Fitting a nanobody to a winged helix-turn-helix regulator

A surface that mixes charged and hydrophobic side chains poses a chemical problem: a binder must cover the oily groups without stranding polar ones away from water. The site here, on a winged helix-turn-helix transcriptional regulator from Actinomycetes, spread such a mixture across helices, strands and loops.

The target sequence was: MELERRISTITPKVLTQRLRQLERDGLVARTYHPEVPPRVEYEITDLGRSLVPLFVTLAEWSVNLDKVEQARRDYDTKHQTRGRRP

The starting nanobody (VHH) was: QVQLVESGGGVVQTGDSLMLSCTVSGHLSSNAATGWFRQTPRKQREFVAAIAREENITIYGNSVKGRFTVSRDNAKNMVYLRMNSLKPEDTAVYFCAVNQRDLLEPLVEPLVDYWGQGTQVTVSS

The two are predicted to dock like this:
Amino acid sequence: MELERRISTITPKVLTQRLRQLERDGLVARTYHPEVPPRVEYEITDLGRSLVPLFVTLAEWSVNLDKVEQARRDYDTKHQTRGRRP
Amino acid sequence: QVQLVESGGGVVQTGDSLMLSCTVSGHLSSNAATGWFRQTPRKQREFVAAIAREENITIYGNSVKGRFTVSRDNAKNMVYLRMNSLKPEDTAVYFCAVNQRDLLEPLVEPLVDYWGQGTQVTVSS
């Protein structure tokens, strides 16, 4: 299968990409509705719902991303003092 | 800045249908999704449904699929939730919500960027 051909055909949309990844992982189920106009419908599966507590915990941890970013900047400053500045 | 105004809530009977509307004003990114959450006093906010701004893609929570339909009219800046076959457990405050986040994670917890004020739906048994 031509992965490069598929990639070049698919417009990069964050929501669409996430839903396709979730479908591949069995966390959402996809249904085509032949309505006018046609629509693609997703449903969160029982497996997907079981992961919600994990993602809530990860979301709560995400308040620390500022700290990670600062640590990353501190590291870069110490190791890139020869004229490179953001 | 985005502002959301819900309407259409009310008191109905088990088995009835009801349609909620959300007027969306302000700027939405091309990746935005507008949707609905609901909350009872005893439970955390539950995802109900959402629709993408630019694509005809919808997603539903497990408890409402098959009974609820989300739709949009971008020309009118409206998002709708049609609720069929209502049950007493559907009783809740329903919130319109916008997610503009460009987070990388596929199951990003709904860190909603903007909330409406909510509209009460009460389903009598």
């Amino acid at each position: 299968m031509e992965l490069e051909r598929r990639i070049s055909t698919i417009t990069p949309k964050v929501l669409t990409q996430r839903l396709r990844q979730l479908e591949r992982d069995g966390l959402v189920a996809r249904t085509y509705h032949p309505e006018v106009p046609p629509r693609v419908e997703y449903e969160i599966t029982d497996l997907g719902r079981s992961l919600v507590p994990l993602f809530v915990t990860l979301a709560e941890w995400s308040v620390n991303l500022d700290k990670v970013e600062q640590a990353r900047r501190d590291y870069d400053t110490k190791h890139q003092t020869r004229g490179r500045r953001p | 800045q985005v502002q959301l105004v819900e309407s259409g809530g009310g008191v109905v009977q088990t088995g009835d249908s009801l349609m909620l509307s959300c007027t969306v004003s302000g700027h939405l990114s091309s990746n935005a999704a507008t949707g609905w959450f609901r909350q009872t006093p005893r439970k955390q906010r539950e995802f109900v449904a959402a629709i993408a701004r630019e694509e005809n893609i919808t997603i539903y929570g497990n408890s409402v699929k098959g009974r609820f339909t989300v739709s949009r009219d971008n020309a009118k800046n409206m998002v709708y939730l049609r609720m069929n076959s209502l049950k007493p457990e559907d009783t809740a405050v329903y919130f319109c919500a916008v997610n503009q986040r460009d987070l990388l994670e596929p199951l990003v917890e709904p860190l909603v960027d903007y909330w409406g004020q909510g509209t009460q739906v009460t389903v009598s048994s």

A script chose the mutations, and each mutant was built on the running best and compared with it. All structures and outcomes were computed, and none was checked by experiment. Numbering is sequential along each chain, without an antibody scheme.

The first mutant carried I59F in CDR2, the binder's second variable loop. The starting design could not be placed reliably on the target, so Ile59 had no assignable partners. The result was a predicted loss, and placement remained uncertain.

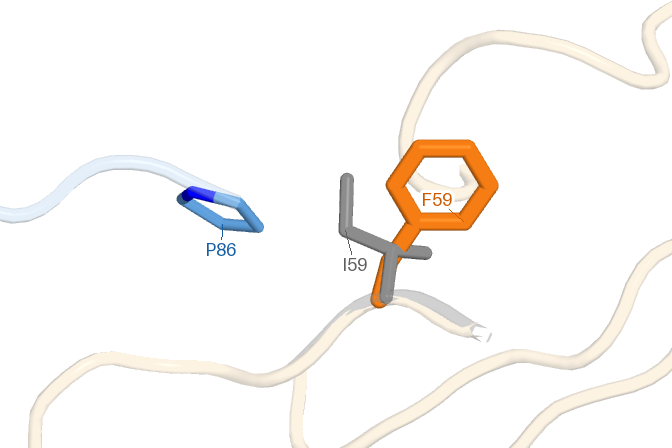
I59F is shown near target Pro86, with the old binder laid onto the new pose, the old side chain gray, the new one orange and target residues blue. Throughout, dashed lines are the polar contacts of just the one model drawn; only those that persist from model to model count as bonds in the text.

T58K put a long, positive side chain in place of the neighboring Thr58, whose contacts were likewise unknown. It came out behind in the prediction, with no trustworthy interface to explain why.

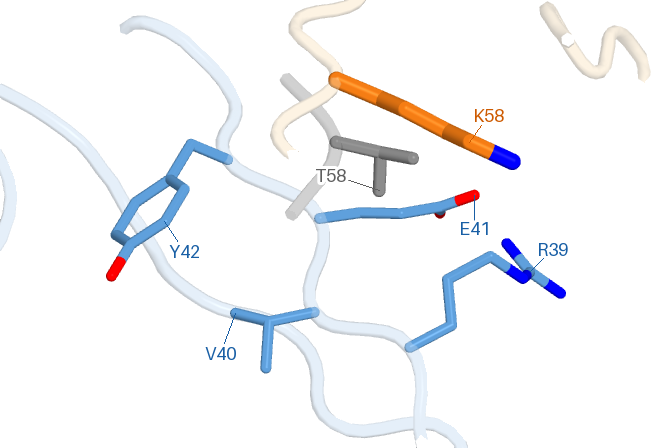
T58K is shown with target Arg39, Val40, Glu41 and Tyr42.

E55D shortened an acidic CDR2 residue while preserving its charge. This was predicted to be damaging, and the binder's position stayed unresolved.

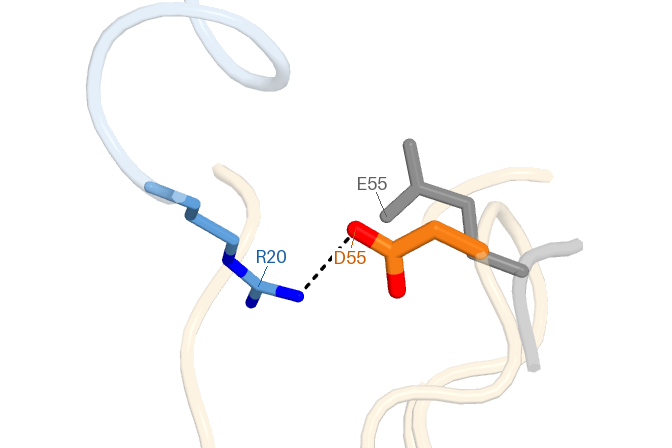
E55D appears near target Arg20, with the old binder overlaid on the new pose.

In CDR1, N31K exchanged a neutral amide for a positive charge. A predicted loss followed, again without dependable contacts.

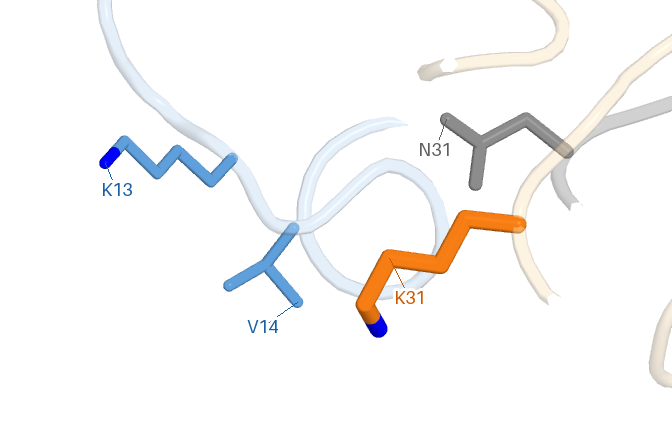
N31K is shown with target Lys13 and Val14.

R101D reversed a charge in CDR3. The mutant fell behind the start in the prediction and found no convincing orientation.

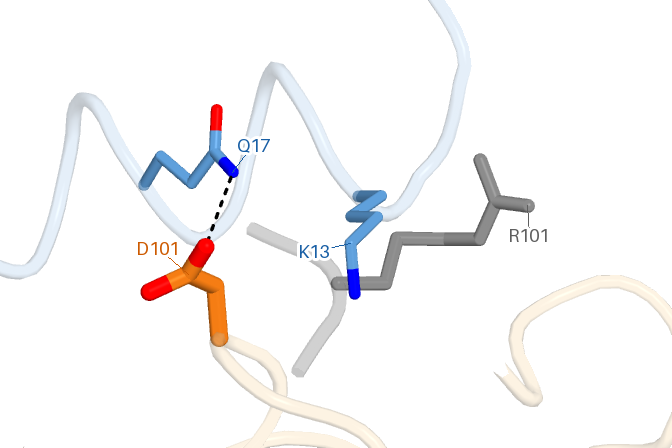
R101D appears near target Lys13 and Gln17, with the old binder overlaid on the new pose.

N56W introduced a bulky aromatic ring into CDR2. It was predicted to be damaging, and the ring's partners could not be established.

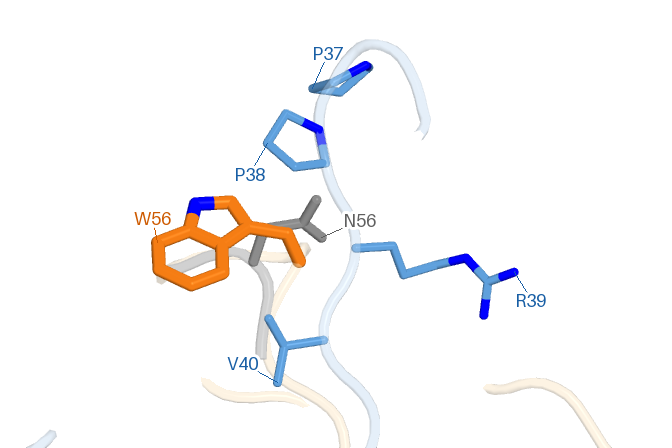
N56W is shown with target Pro37, Pro38, Arg39 and Val40.

I57F enlarged a hydrophobic CDR2 side chain. It brought a predicted loss with no reliable placement, leaving the start as the running best.

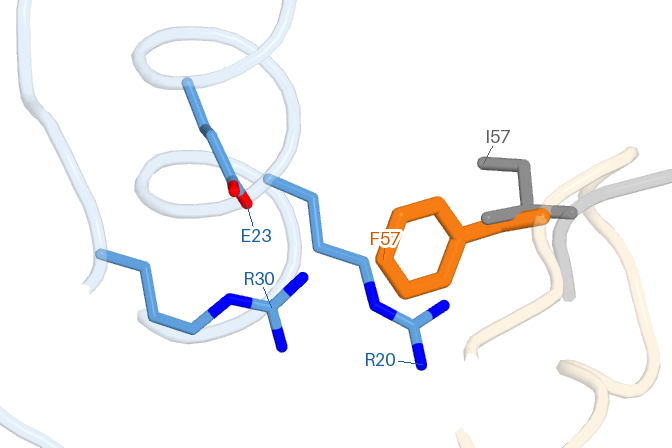
I57F appears near target Arg20, Glu23 and Arg30, with the old binder overlaid on the new pose.

T58S removed a methyl group from binder Thr58. This gave a predicted gain and became the running best. The binder now had a credible pose, in which Ser58 made backbone-to-backbone hydrogen bonds with target Val40 and Tyr42, as paired strands do in a sheet. Losing the methyl may have eased that close approach, although the earlier lysine showed that removing threonine's branch was not sufficient.

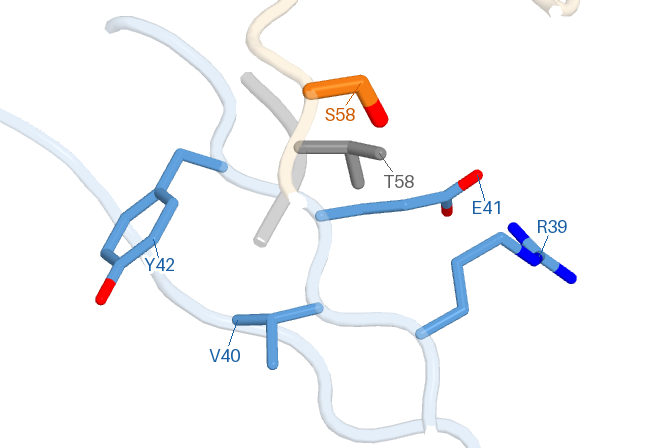
T58S is shown with target Arg39, Val40, Glu41 and Tyr42.

D102N neutralized CDR3 Asp102, which had formed a salt bridge with target Arg18. The mutation was predicted to be tolerated, but was not kept. Asn102 had no persistent partner, suggesting that the bridge contributed little, as often happens when water competes for both charges.

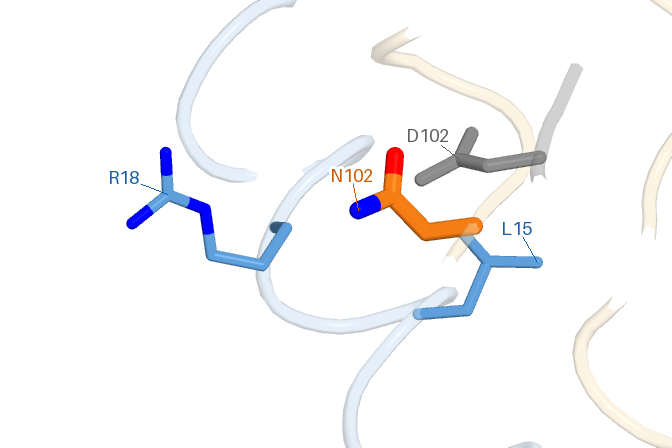
D102N is shown with target Leu15 and Arg18.

A32S/S58T/Q100E/P110K altered all three binder loops. Ala32 and Gln100 had lacked stable contacts, Ser58 had paired with the target strand, and Pro110 had rested against target Val56, Ala59 and Glu60. The predicted loss was large, and the pose became unreliable. Restoring threonine was a plausible cause, but its effect could not be separated from the others.

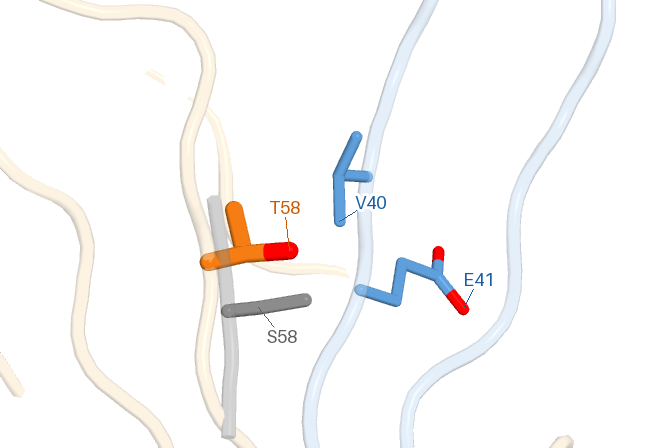
S58T is shown with target Val40 and Glu41.

I57F was then tried in the Ser58 background, where binder Ile57 lay against target Tyr42. It came out far behind in the prediction and could no longer be placed with confidence. The space beside the paired strands probably suited isoleucine better than a broad, rigid ring.

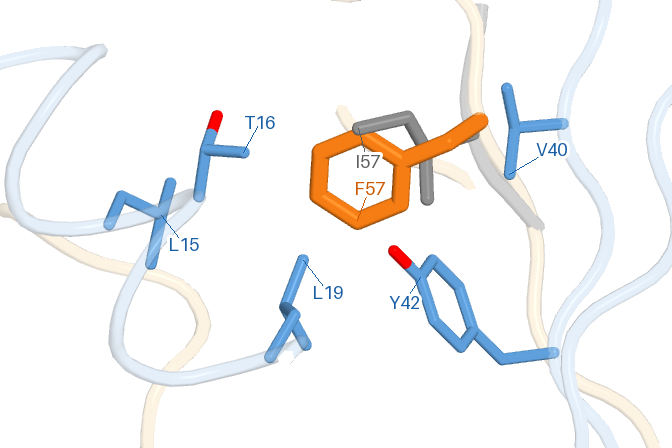
I57F is shown with target Leu15, Thr16, Leu19, Val40 and Tyr42.

N56Q lengthened binder Asn56, which had hydrogen-bonded to the backbone of target Pro37 and Pro38 and touched Pro38 and Arg39. The prediction was essentially level, and the running best stood. Gln56 kept the backbone pairing with target Val40 and leaned on Pro37 and Arg39, but the hydrogen bonds to the prolines disappeared, as did binder Pro110's contact with target Glu60. The new packing may have offset those losses.

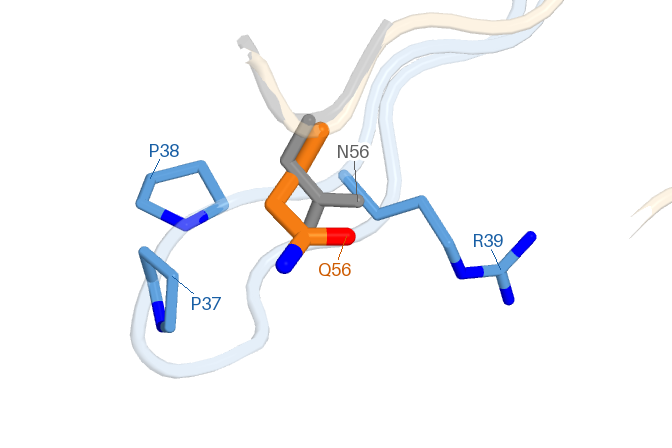
N56Q is shown with target Pro37, Pro38 and Arg39.

D102N/E105S/P110E/L111F reworked CDR3. Asp102 had bridged to target Arg18, Glu105 had no regular partner, Pro110 had touched target Val56, Ala59 and Glu60, and Leu111 had reached only Ala59. A large predicted gain made this the running best. Phe111 now covered target Val56, Thr57 and Glu60, Ser105 hydrogen-bonded to Glu60, Asn102 touched Ile10, and Glu110 made no lasting contact. Elsewhere, binder Arg101 gained a salt bridge to target Glu60, binder Tyr60 hydrogen-bonded to target Glu41, and binder Val108 traded target Phe55 for Pro53. Broader coverage of the helix and removal of an acid near Glu60 could both have helped, but no single mutation could be credited.

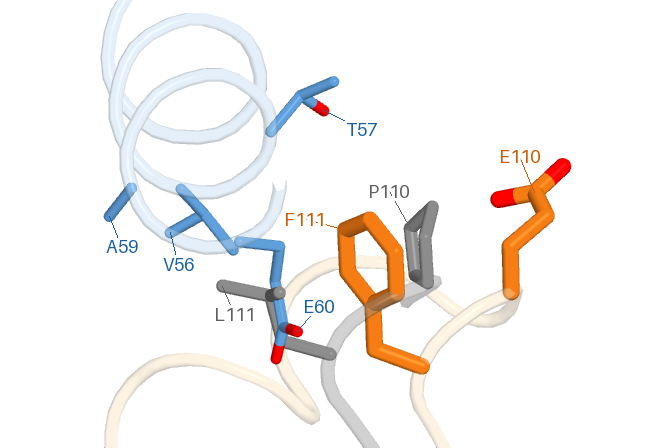
L111F and P110E are shown with target Val56, Thr57, Ala59 and Glu60.

I57H/S105Y/L107I/F111T changed binder residues that had contacted, respectively, target Tyr42, Glu60, Ile44 and the helical patch around Val56. The combination was predicted to be severely damaging, and no credible pose remained. Replacing hydrophobic Ile57 and Phe111 with more polar residues might have been responsible, as might crowding by the new tyrosine.

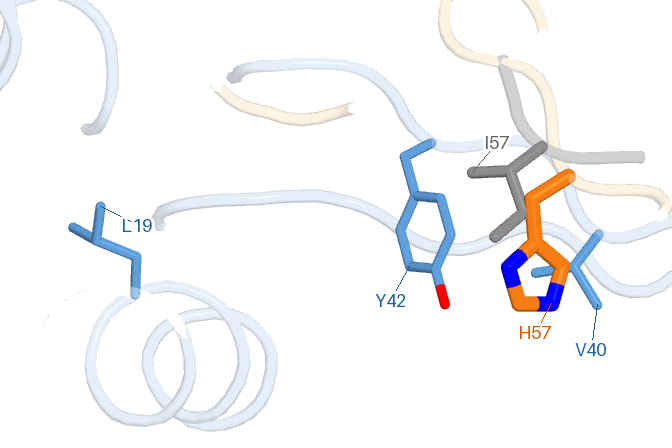
I57H is shown with target Leu19, Val40 and Tyr42.

S58L enlarged binder Ser58, which had held target Val40 and Tyr42 through its backbone. It was predicted to be tolerated, and serine stayed. Leu58 preserved the pairing and added contact with target Arg39 and Glu41, while binder Tyr60 lost its hydrogen bond to Glu41, perhaps an even trade.

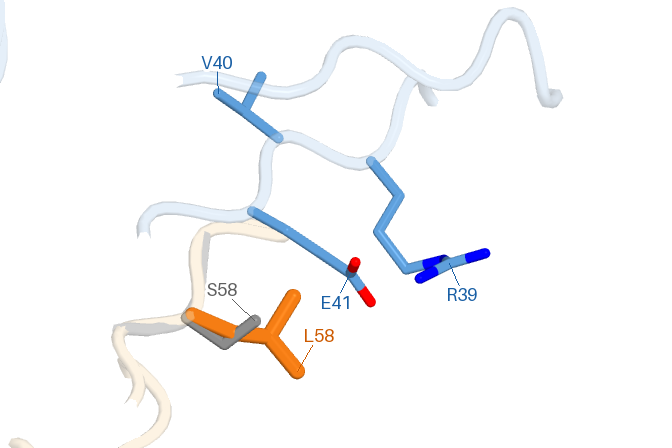
S58L is shown with target Arg39, Val40 and Glu41.

S58Y placed an aromatic ring at the same backbone-paired position. It came out neither ahead nor behind in the prediction and was not carried forward. The contacts changed just as with leucine, so small size was apparently unnecessary in this background. Branching next to the backbone might have hindered threonine, and nearby target Arg39 might have repelled lysine, but both were tested with a different CDR3.

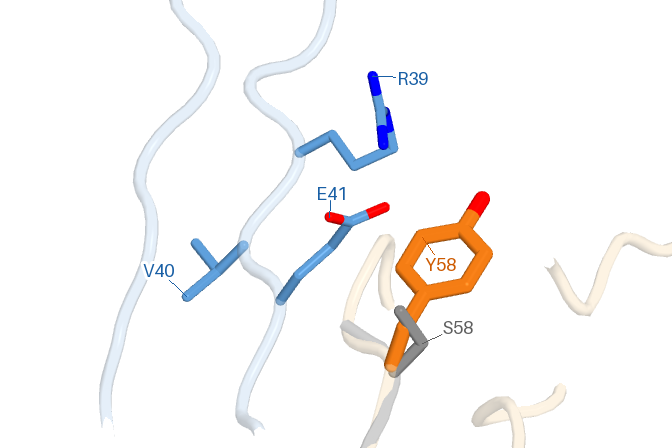
S58Y is shown with target Arg39, Val40 and Glu41.

I57V/I59V/R101G/V108P affected CDR2 and CDR3. Both isoleucines had touched target Tyr42, with Ile59 also reaching Ile44, while Arg101 had paired with target Glu60 and Val108 had sat against Pro53 and Val56. The mutant came out far behind in the prediction, and its placement was doubtful. Thinner hydrophobic packing, a missing salt bridge and an altered loop shape were all possible contributors.

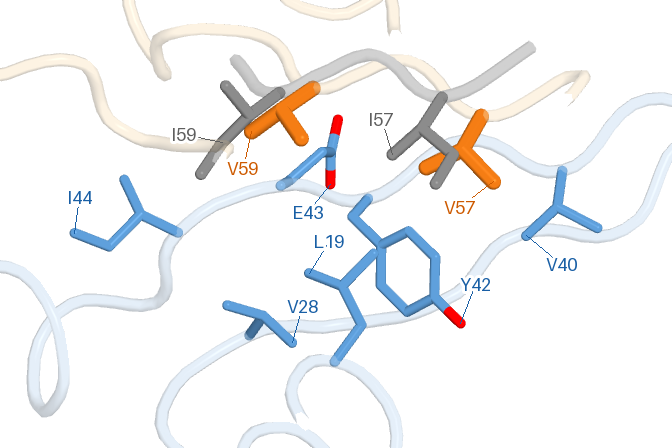
I57V and I59V are shown with target Leu19, Val28, Val40, Tyr42, Glu43 and Ile44.

N56R replaced the binder asparagine that had hydrogen-bonded to the backbone of target Pro37 and Pro38. It was predicted to be advantageous and became the running best. Arg56 formed a salt bridge with target Glu35, kept hydrogen bonds to the Pro37 and Val40 backbone, and lay along Pro37 and Arg39. Binder Asn62 gained contact with target Ile44, while binder Tyr60 lost its hydrogen bond to Glu41. Since neutral glutamine had changed little and tryptophan had hurt the starting design, reach combined with positive charge probably mattered, enough to outweigh repulsion from target Arg39.

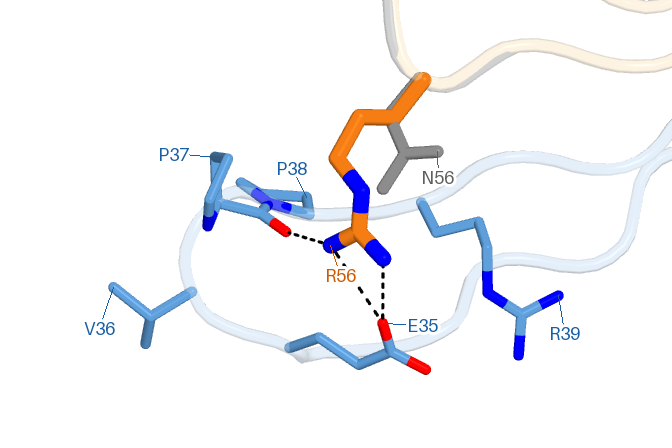
N56R is shown with target Glu35, Val36, Pro37, Pro38 and Arg39.

The overall best design carried N56R/T58S/D102N/E105S/P110E/L111F. It came out far ahead of the start in the prediction, although confidence in its modelled interface was only moderate.

Its sequence was: QVQLVESGGGVVQTGDSLMLSCTVSGHLSSNAATGWFRQTPRKQREFVAAIAREERISIYGNSVKGRFTVSRDNAKNMVYLRMNSLKPEDTAVYFCAVNQRNLLSPLVEEFVDYWGQGTQVTVSS

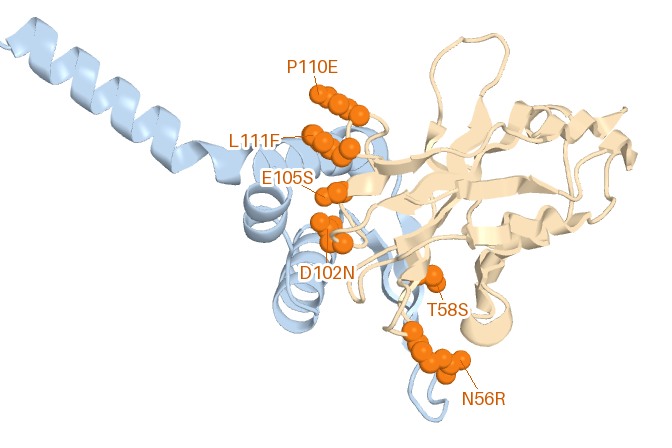
The whole final complex is shown with the target pale blue, the binder pale orange and side chains that differ from the start as orange spheres.

Against this target, the predictions favored backbone pairing between binder positions 56, 58 and 60 and the target strand from Val40 to Ile44. Position 56 did best with arginine reaching target Glu35. Isoleucines at 57 and 59 covered target Tyr42, and position 58 accepted serine, leucine or tyrosine. Binder framework residues Phe47 and Asn62 added contact with target Ile44.

In CDR3, the favored design set Leu103, Leu104 and Leu107 against the target's hydrophobic Leu15, Leu19 and Ile44, laid Val108 and Phe111 on the helix around Val56, and offered Arg101 and Ser105 to target Glu60. Support for these choices came mostly from modelled contacts and grouped mutations. The predictions argued against phenylalanine at binder position 57, against threonine or lysine at 58 in the backgrounds tested, and against combinations that shrank several hydrophobic contact residues or made them polar.